# Antibody Fv variants against YjbR from Paracoccus

Target, the Paracoccus YjbR protein: MSDVSPAAGALDGARAAWDCLQSVALPAGWRRDLTENGFIQHDLRFYHGDDWMFSAVMNQGWVLWYSRRPAIRAGLVDPAAMLDAFPDARWKDKGEVKLRLSDESQAQAVWDWTMGR

Starting Fv, numbered sequentially along the heavy (H:) and light (L:) chains: VH: EVQLLESGGGLVQPGGSLRLSCAASGFTLGIFIMSWVRQAPGKGLEWVSSILNAGPKTYYADSVKGRFTISRDNSKNTLYLQMNSLRAEDTAVYYCARLSFGEWDTAPTMDVWGQGTTVTVSS VL: QAVLTQPASLSASPGASASLTCTLRSGISVGSYIIYWYQQKPGSPPQYLLRYYSDSDKQQGSGVPSRFSGSKDASANAGILLISGLQSEDEADYYCMIIGKKRAVFGGGTKLTVL

Computed backbone of the complex, before any changes:
């Protein structure tokens, strides 16, 4: 079984999701930063203090929203609740929770669920 | 199926120019990070250049900066490498490679490579 | 000083194991990088084998046998490719790679000979 590449129009939705996450207002003590490790600058990282809490990784047809273990340990993301709220999310073996975002609405929804409650 | 095919190699004198092409089939080239990697005869792999899918960002190895230009034409689904001021040490097989993310991956991988095109810089 | 150093050659017997090293230069730490591994046979382009950042952040290439595995030796500042149960078709050149700031860097390659 071969993988099928996303259609060219899928990148427009991914860009809208990306732009949304670059623009969301951050609470006090939070910062947002593009990784400078590598020539590939598609990882938008969200930090609370020194803790790397989330990433948004823009790829060839979606944004991968990636809830890291510090966010889970802090109680900001309950993985079971996230799977209930976003049925397309993936959580394996008590690891990090991943969600593919295809448009601005999905990006805003996961941010609001996570941060704006 | 997903394929990359390089062309445009040949024999050229020092100081000359060549333009390499890399035709993609089975996927939309313009949404991927694309790279050129070269291999001199009997030597190892050397990364040459990359072009990002998010904006017009390009990167070059120090050995080629100012002489080589990576570009693509999305309407032709083709990656290019313009090579100017060629030197004997640019003699190599030139590969194009696609960097892709798996569905749930947070880091890209050079997962598809072409068969290469040979550039020989000699008097 | 090369960014990544690999031994030029390594020999091992069929059925044995080969441990291929990729040593990062002084001033950069193997713990900070994903170590990518590629195999190249004569007359062919390189093929992706695997990458390793940590035991919880690693990836096997499609169709790559599980006898190929990655690890790190922090005290040696090195990435490691382990090939167990060596077969004659494992005779090839092996390259490590990292993606650093605004560039990718390959090691010089190791020629593995299977006797």
């Amino acid at each position: 079984m071969s993988d099928v590449s996303p259609a060219a129009g899928a990148l427009d939705g991914a860009r809208a999701a990306w732009d949304c996450l670059q623009s969301v207002a951050l609470p006090a003590g939070w910062r947002r930063d593009l990784t400078e490790n590598g020539f590939i600058q598609h990882d938008l990282r969200f930090y609370h203090g020194d803790d790397w809490m989330f990433s948004a990784v823009m790829n060839q047809g979606w944004v991968l929203w990636y809830s890291r273990r510090p966010a889970i340990r802090a109680g900001l993301v309950d993985p079971a609740a996230m799977l209930d709220a976003f049925p397309d999310a993936r959580w394996k073996d008590k690891g990090e929770v991943k969600l593919r975002l295809s448009d601005e609405s999905q990006a805003q929804a996961v941010w609001d669920w996570t941060m704006g409650r | 199926e997903v394929q990359l095919l390089e062309s445009g190699g040949g024999l050229v004198q020092p100081g000359g120019s060549l333009r390499l092409s890399c035709a993609a089939s089975g996927f939309t080239l313009g949404i991927f990070i694309m790279s050129w990697v070269r291999q001199a005869p009997g030597k190892g792999l050397e990364w040459v250049s990359s072009i990002l899918n998010a904006g017009p960002k390009t990167y070059y190895a120090d050995s080629v900066k100012g002489r080589f230009t990576i570009s693509r034409d999305n309407s032709k689904n083709t990656l290019y490498l313009q090579m100017n001021s060629l030197r004997a040490e640019d003699t190599a097989v030139y590969y194009c490679a696609r960097l892709s993310f798996g569905e749930w991956d947070t880091a890209p991988t050079m997962d598809v490579w072409g068969q290469g095109t040979t550039v020989t810089v000699s008097s | 000083q090369a960014v990544l150093t690999q031994p030029a050659s390594l020999s091992a017997s069929p059925g044995a194991s080969a441990s291929l090293t990729c040593t990062l230069r002084s001033g950069i730490s193997v713990g900070s990088y994903i170590i990518y591994w590629y195999q190249q046979k004569p007359g062919s382009p390189p093929q992706y084998l695997l990458r390793y950042y940590s035991d919880s952040d690693k990836q096997q290439g499609s169709g790559v046998p599980s006898r190929f595995s990655g690890s790190k030796d922090a005290s040696a500042n090195a990435g490691i490719l382990l090939i167990s149960g060596l077969q004659s078709e494992d005779e090839a050149d092996y390259y490590c790679m990292i993606i650093g700031k605004k560039r990718a860097v390959f090691g010089g390659g190791t020629k593995l000979t299977v006797l």

Every structure and effect described here was predicted, and none was measured.

## 1. H:Ile33 and H:Leu52

With histidine in place of H:Ile33 and asparagine in place of H:Leu52, the mutant was expected to be a far weaker binder than the start. The original side chains had rested on the target's Ile40 and Phe39, respectively (target residues carry no prefix). The mutant could not be placed reliably, perhaps because polar groups suited this hydrophobic patch poorly.

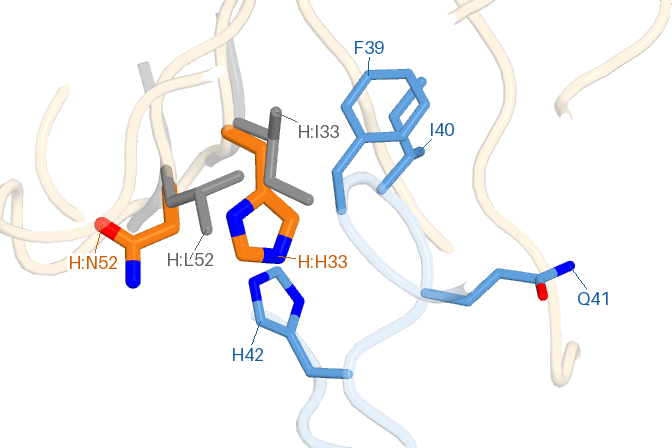
Histidine at H:33 and asparagine at H:52 (orange, old side chains gray) beside target Phe39, Ile40, Gln41 and His42 (blue). Dashes in these pictures mark polar contacts in a single prediction; the text follows the consensus of the predictions, so the two can differ.

## 2. H:Tyr59 and L:Gly100

Leucine in place of H:Tyr59 with arginine in place of L:Gly100 was predicted to be harmless, and the start remained the best design so far. Heavy-chain packing around Phe39 and Ile40 thinned, and L:100 lost its backbone hydrogen bond to Gly38, the arginine only grazing Glu36. The contacts did not explain why these losses were tolerated.

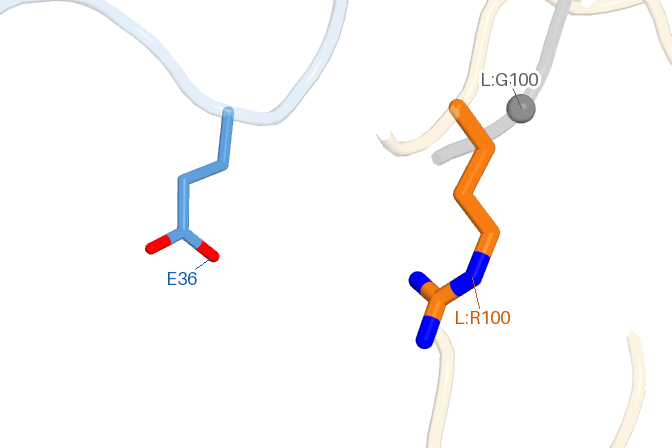
Arginine in place of L:Gly100, with target Glu36.

## 3. H:Phe32 and L:Gly100

Glutamine in place of H:Phe32 plus tyrosine in place of L:Gly100 was predicted to be harmful. The phenylalanine had lain against Gln60, and the glycine had hydrogen-bonded to Gly38. No dependable model of the complex emerged, and either mutation could have been responsible.

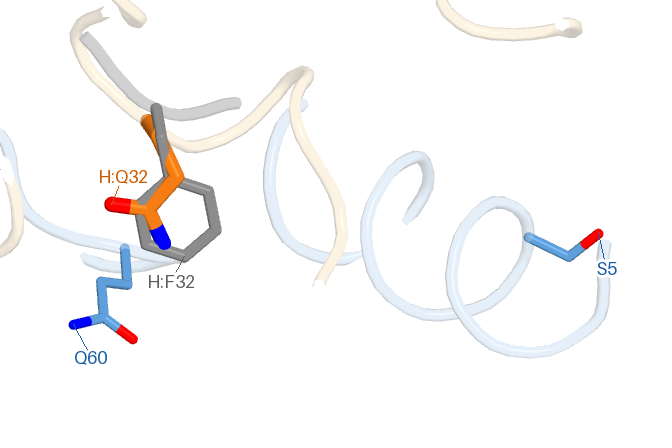
Glutamine in place of H:Phe32, with target Ser5 and Gln60.

## 4. H:Trp104

The mutant with tyrosine in place of H:Trp104 was expected to be a stronger binder and became the best design so far. This CDR-H3 position gave up Leu64 and Leu99 but kept its packing against Arg90, Lys98 and Arg100 and its backbone hydrogen bond to Lys98. Tyrosine also leaned on Asp88 and hydrogen-bonded to its backbone, suggesting that a ring with a polar tip suited these charged surroundings.

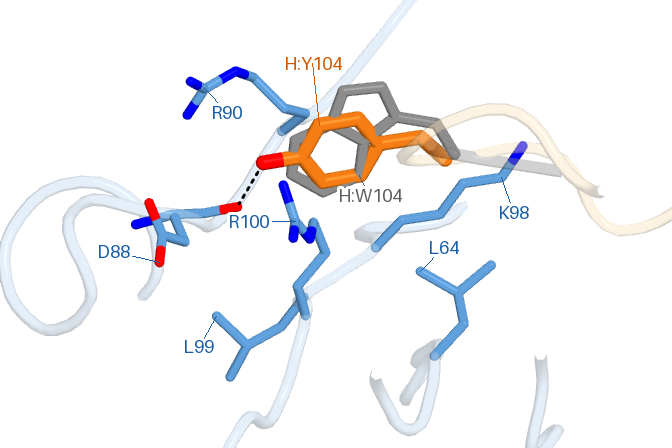
Tyrosine in place of H:Trp104, with target Leu64, Asp88, Arg90, Lys98, Leu99 and Arg100.

## 5. H:Tyr104 and L:Arg103

Glutamine in place of H:Tyr104 with valine in place of L:Arg103 was predicted to be very harmful. The mutant had no trustworthy placement. Since L:Arg103 had only brushed Phe39, losing the well-packed ring seemed the likelier cause, although neither mutation was tested alone.

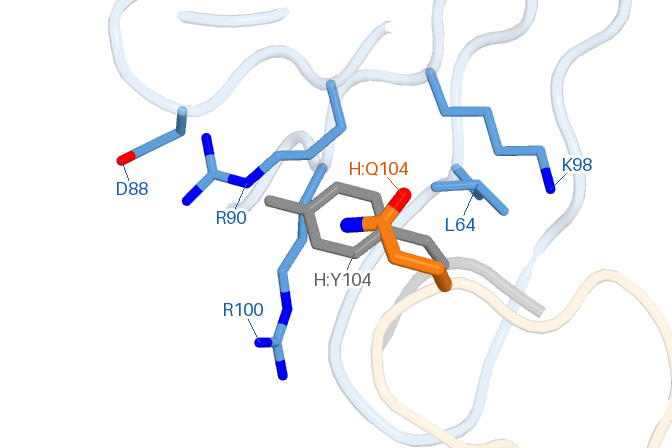
Glutamine in place of H:Tyr104, with target Asp88, Arg90, Lys98 and Arg100.

## 6. H:Gly55 and H:Glu103

Phenylalanine in place of H:Gly55 and glutamine in place of H:Glu103 were together predicted to be helpful, and both were carried forward. Where glycine had hardly reached Gln41, the new CDR-H2 ring settled against Trp18, His42 and Met58. Glutamine traded a salt bridge with Arg100 for a hydrogen bond and kept the backbone bond to Trp62. H:Lys57 also met His42, and H:Tyr104 gained a hydrogen bond to Asp88. Burying more nonpolar surface plausibly helped, but the credit belonged to the pair.

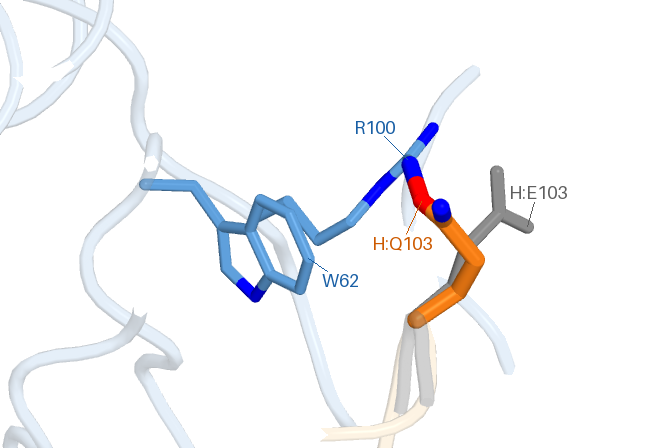
Glutamine in place of H:Glu103, with target Trp62 and Arg100.

## 7. H:Ala107 and H:Pro108

With threonine in place of both H:Ala107 and H:Pro108, the Fv was expected to be a weaker binder. Alanine's faint contact with Gln41 vanished, and proline's packing against Ile40 dwindled to a graze. H:Gln103 also stopped packing against Arg100. New contacts with Phe39, Val57 and Asn59 apparently did not compensate.

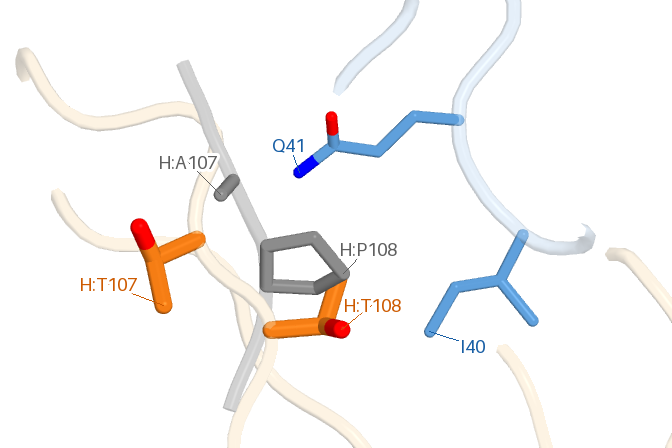
Threonines at H:107 and H:108, with target Ile40 and Gln41.

## 8. H:Gln103

Tryptophan in place of H:Gln103 was predicted to be neutral and was not kept. The indole lay against Val4, Trp62 and Arg100, and the backbone bond to Trp62 survived. Added packing may have balanced the hydrogen bonds lost from H:103 to Arg100 and from H:Tyr104 to Asp88.

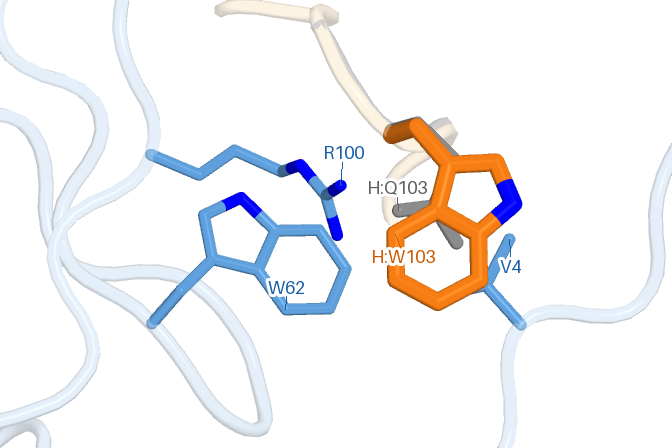
Tryptophan in place of H:Gln103, with target Val4, Trp62 and Arg100.

## 9. H:Ser100

Proline in place of H:Ser100 was expected to give a far weaker binder. Serine had only skimmed Gln60, yet the mutant could not be positioned with confidence. Proline restricts the backbone and lacks an amide hydrogen, so it may have distorted CDR-H3.

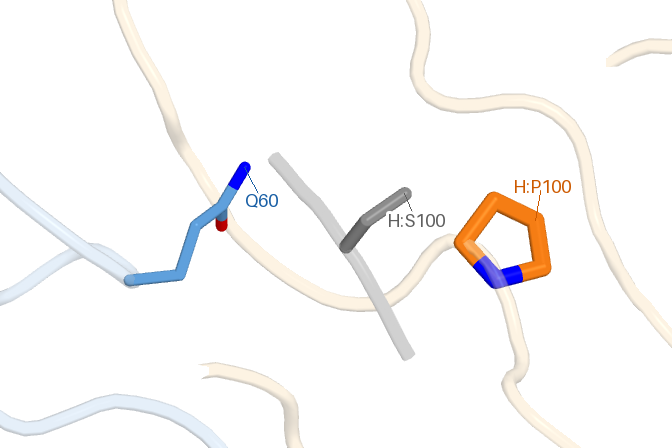
Proline in place of H:Ser100, laid onto the earlier design's pose, with target Gln60.

## 10. H:Phe32 and H:Phe101

Lysine in place of H:Phe32 with leucine in place of H:Phe101 was predicted to be very harmful. Both rings had pressed against Gln60. Lysine offered it a hydrogen bond instead, while leucine held only Asn59 and lost the backbone bond to Gln60. A looser fit around this target loop was a plausible cause.

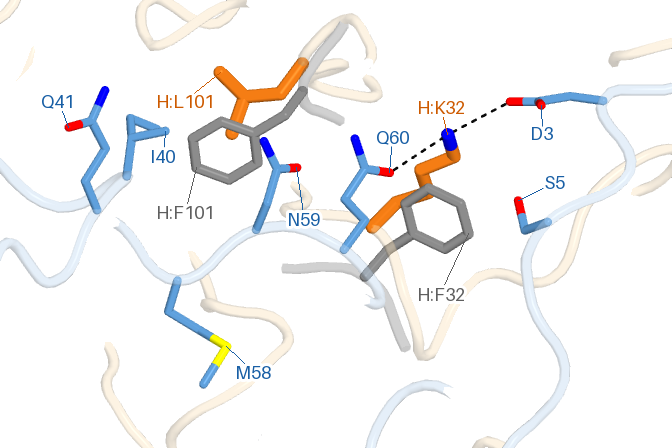
Lysine at H:32 and leucine at H:101, with target residues including Asn59 and Gln60.

## 11. H:Phe101

Tyrosine in place of H:Phe101 was predicted to be harmless, and phenylalanine stayed. Packing against Asn59 and Gln60 persisted, as did the backbone bond to Gln60. A new hydrogen bond to the Met58 backbone came with the loss of H:Lys57's contact with His42.

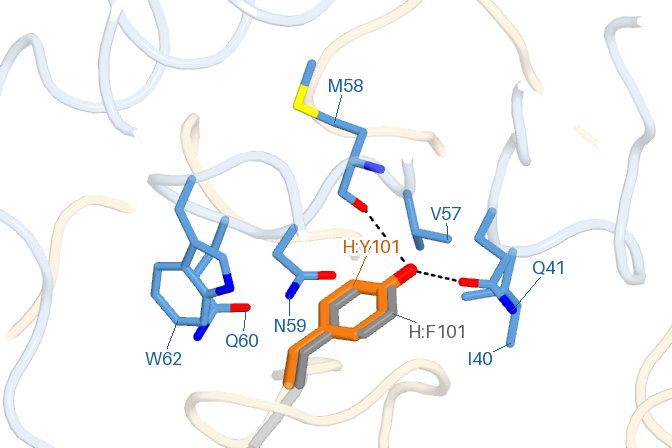
Tyrosine in place of H:Phe101, with target residues including Met58, Asn59 and Gln60.

## 12. H:Gly102

Arginine in place of H:Gly102 left predicted binding about the same and was not adopted. Like glycine, it only brushed Asn59 and Trp62, so its flexible side chain probably pointed into solvent.

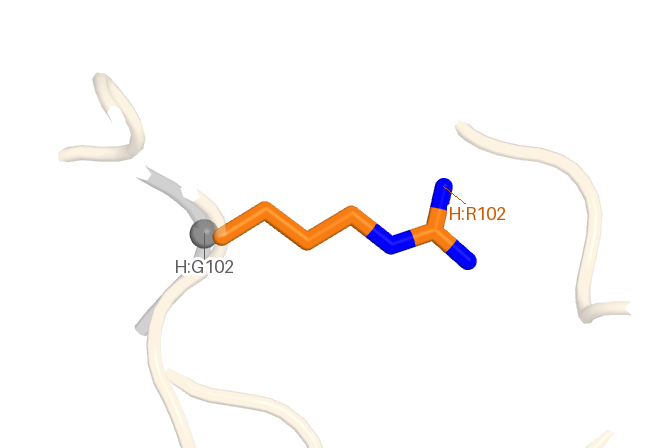
Arginine in place of H:Gly102, with no target residue near enough to draw.

## 13. H:Phe101 and L:Lys102

Arginine in place of H:Phe101 with asparagine in place of L:Lys102 was predicted to be neutral, and neither was kept. Arginine preserved the Asn59 packing and the backbone bond to Gln60, and added hydrogen bonds to the backbones of Ile40 and Met58. These may have made up for the missing ring. L:102 remained at the fringe of the interface.

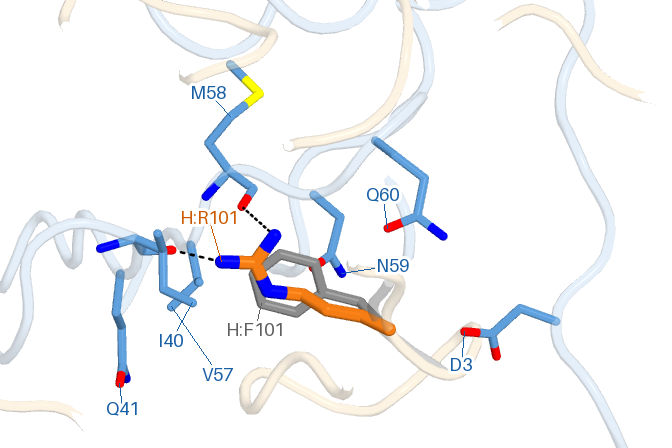
Arginine in place of H:Phe101, with target residues including Ile40, Met58, Asn59 and Gln60.

## 14. H:Leu99 and L:Gly100

With phenylalanine in place of H:Leu99 and alanine in place of L:Gly100, the mutant was expected to be a stronger binder and became the best design so far. Leucine had rested on Ile40 alone, whereas the ring reached Phe39 too. Alanine, like the glycine it replaced, just grazed Gly38 and Phe39. Fuller coverage of the hydrophobic patch seemed the likely reason, though the mutations were not separated.

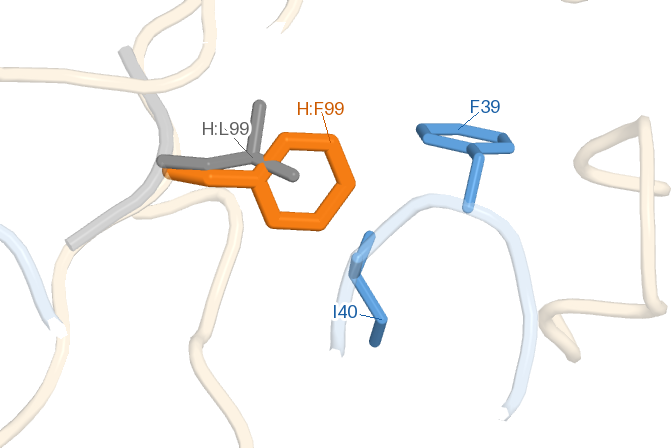
Phenylalanine in place of H:Leu99, with target Phe39 and Ile40.

## 15. H:Phe32 and L:Ala100

Serine in place of H:Phe32 plus leucine in place of L:Ala100 was predicted to be very harmful. Serine scarcely reached Gln60, leucine made no lasting contact, and the framework residue H:Trp47 came away from Phe39. The missing ring, the added bulk or both could have been responsible.

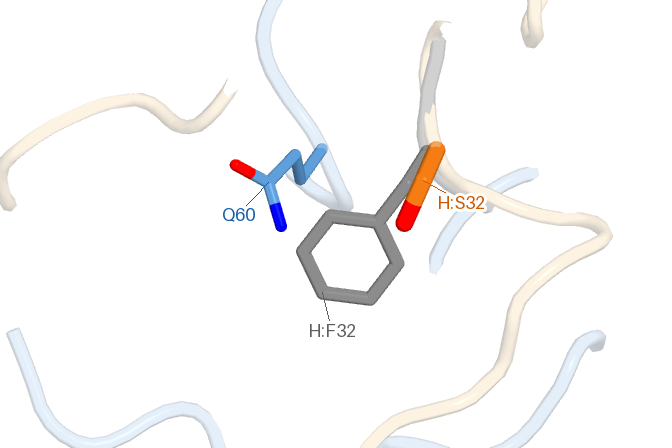
Serine in place of H:Phe32, with target Gln60.

## 16. L:Lys102 and L:Arg103

Asparagine in place of L:Lys102 with serine in place of L:Arg103 was predicted to be harmless but was not carried forward. Both positions merely skimmed Phe39 before and after, suggesting that their positive charges mattered little.

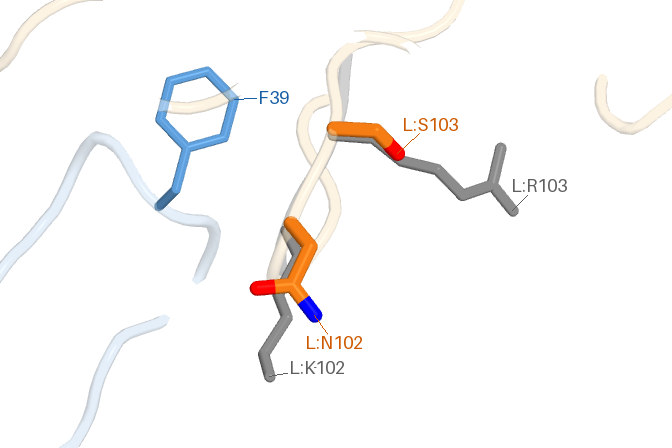
Asparagine at L:102 and serine at L:103, with target Phe39.

## 17. H:Gly102

The mutant with valine in place of H:Gly102 was expected to be a far weaker binder. Glycine had made only glancing contact with Trp62, and the mutant gave no reliable complex. Because arginine had been tolerated here, branching next to the backbone was a likelier problem than size.

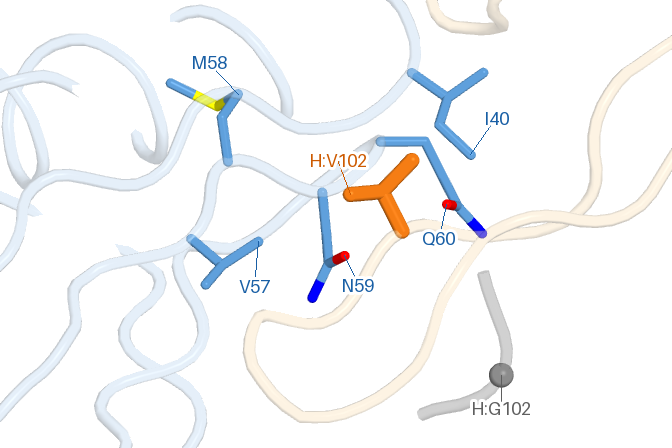
Valine in place of H:Gly102, laid onto the earlier design's pose, with target Ile40 and Val57 through Gln60.

## The best design and what the target favored

Mutant 14 was the best overall, carrying H:Phe55, H:Phe99, H:Gln103, H:Tyr104 and L:Ala100. It was expected to be a far stronger binder than the start, although its interface was modelled with only moderate confidence.

Final Fv: VH: EVQLLESGGGLVQPGGSLRLSCAASGFTLGIFIMSWVRQAPGKGLEWVSSILNAFPKTYYADSVKGRFTISRDNSKNTLYLQMNSLRAEDTAVYYCARFSFGQYDTAPTMDVWGQGTTVTVSS VL: QAVLTQPASLSASPGASASLTCTLRSGISVGSYIIYWYQQKPGSPPQYLLRYYSDSDKQQGSGVPSRFSGSKDASANAGILLISGLQSEDEADYYCMIIAKKRAVFGGGTKLTVL

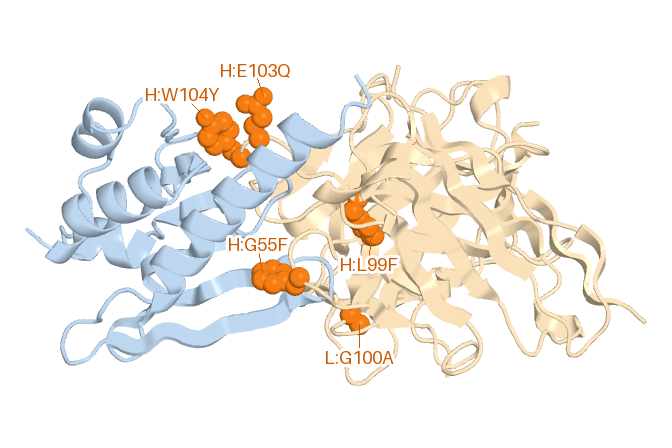
The final complex, with the target pale blue, the binder pale orange and side chains that differ from the start as orange spheres.

The predictions favored a largely hydrophobic cradle for Phe39 and Ile40, including H:Ile33, H:Trp47, H:Leu52, H:Tyr59, H:Phe99, H:Pro108 and L:Ile99. They also favored tyrosine at H:104 among the target's charged residues and, as part of a pair, phenylalanine at H:55 against Trp18, His42 and Met58.

At Gln60, they favored keeping H:Phe32, though it was never changed alone, and the backbone hydrogen bond from H:101, which phenylalanine, tyrosine and arginine all preserved. H:103 needed no negative charge opposite Arg100, with glutamine and tryptophan faring alike.

The changes to avoid were proline at H:100 and valine at H:102, where loop shape probably mattered more than contact. Paired mutations also argued against polar replacements at H:33, H:52 and H:108, leucine at H:101, and removing the ring at H:104.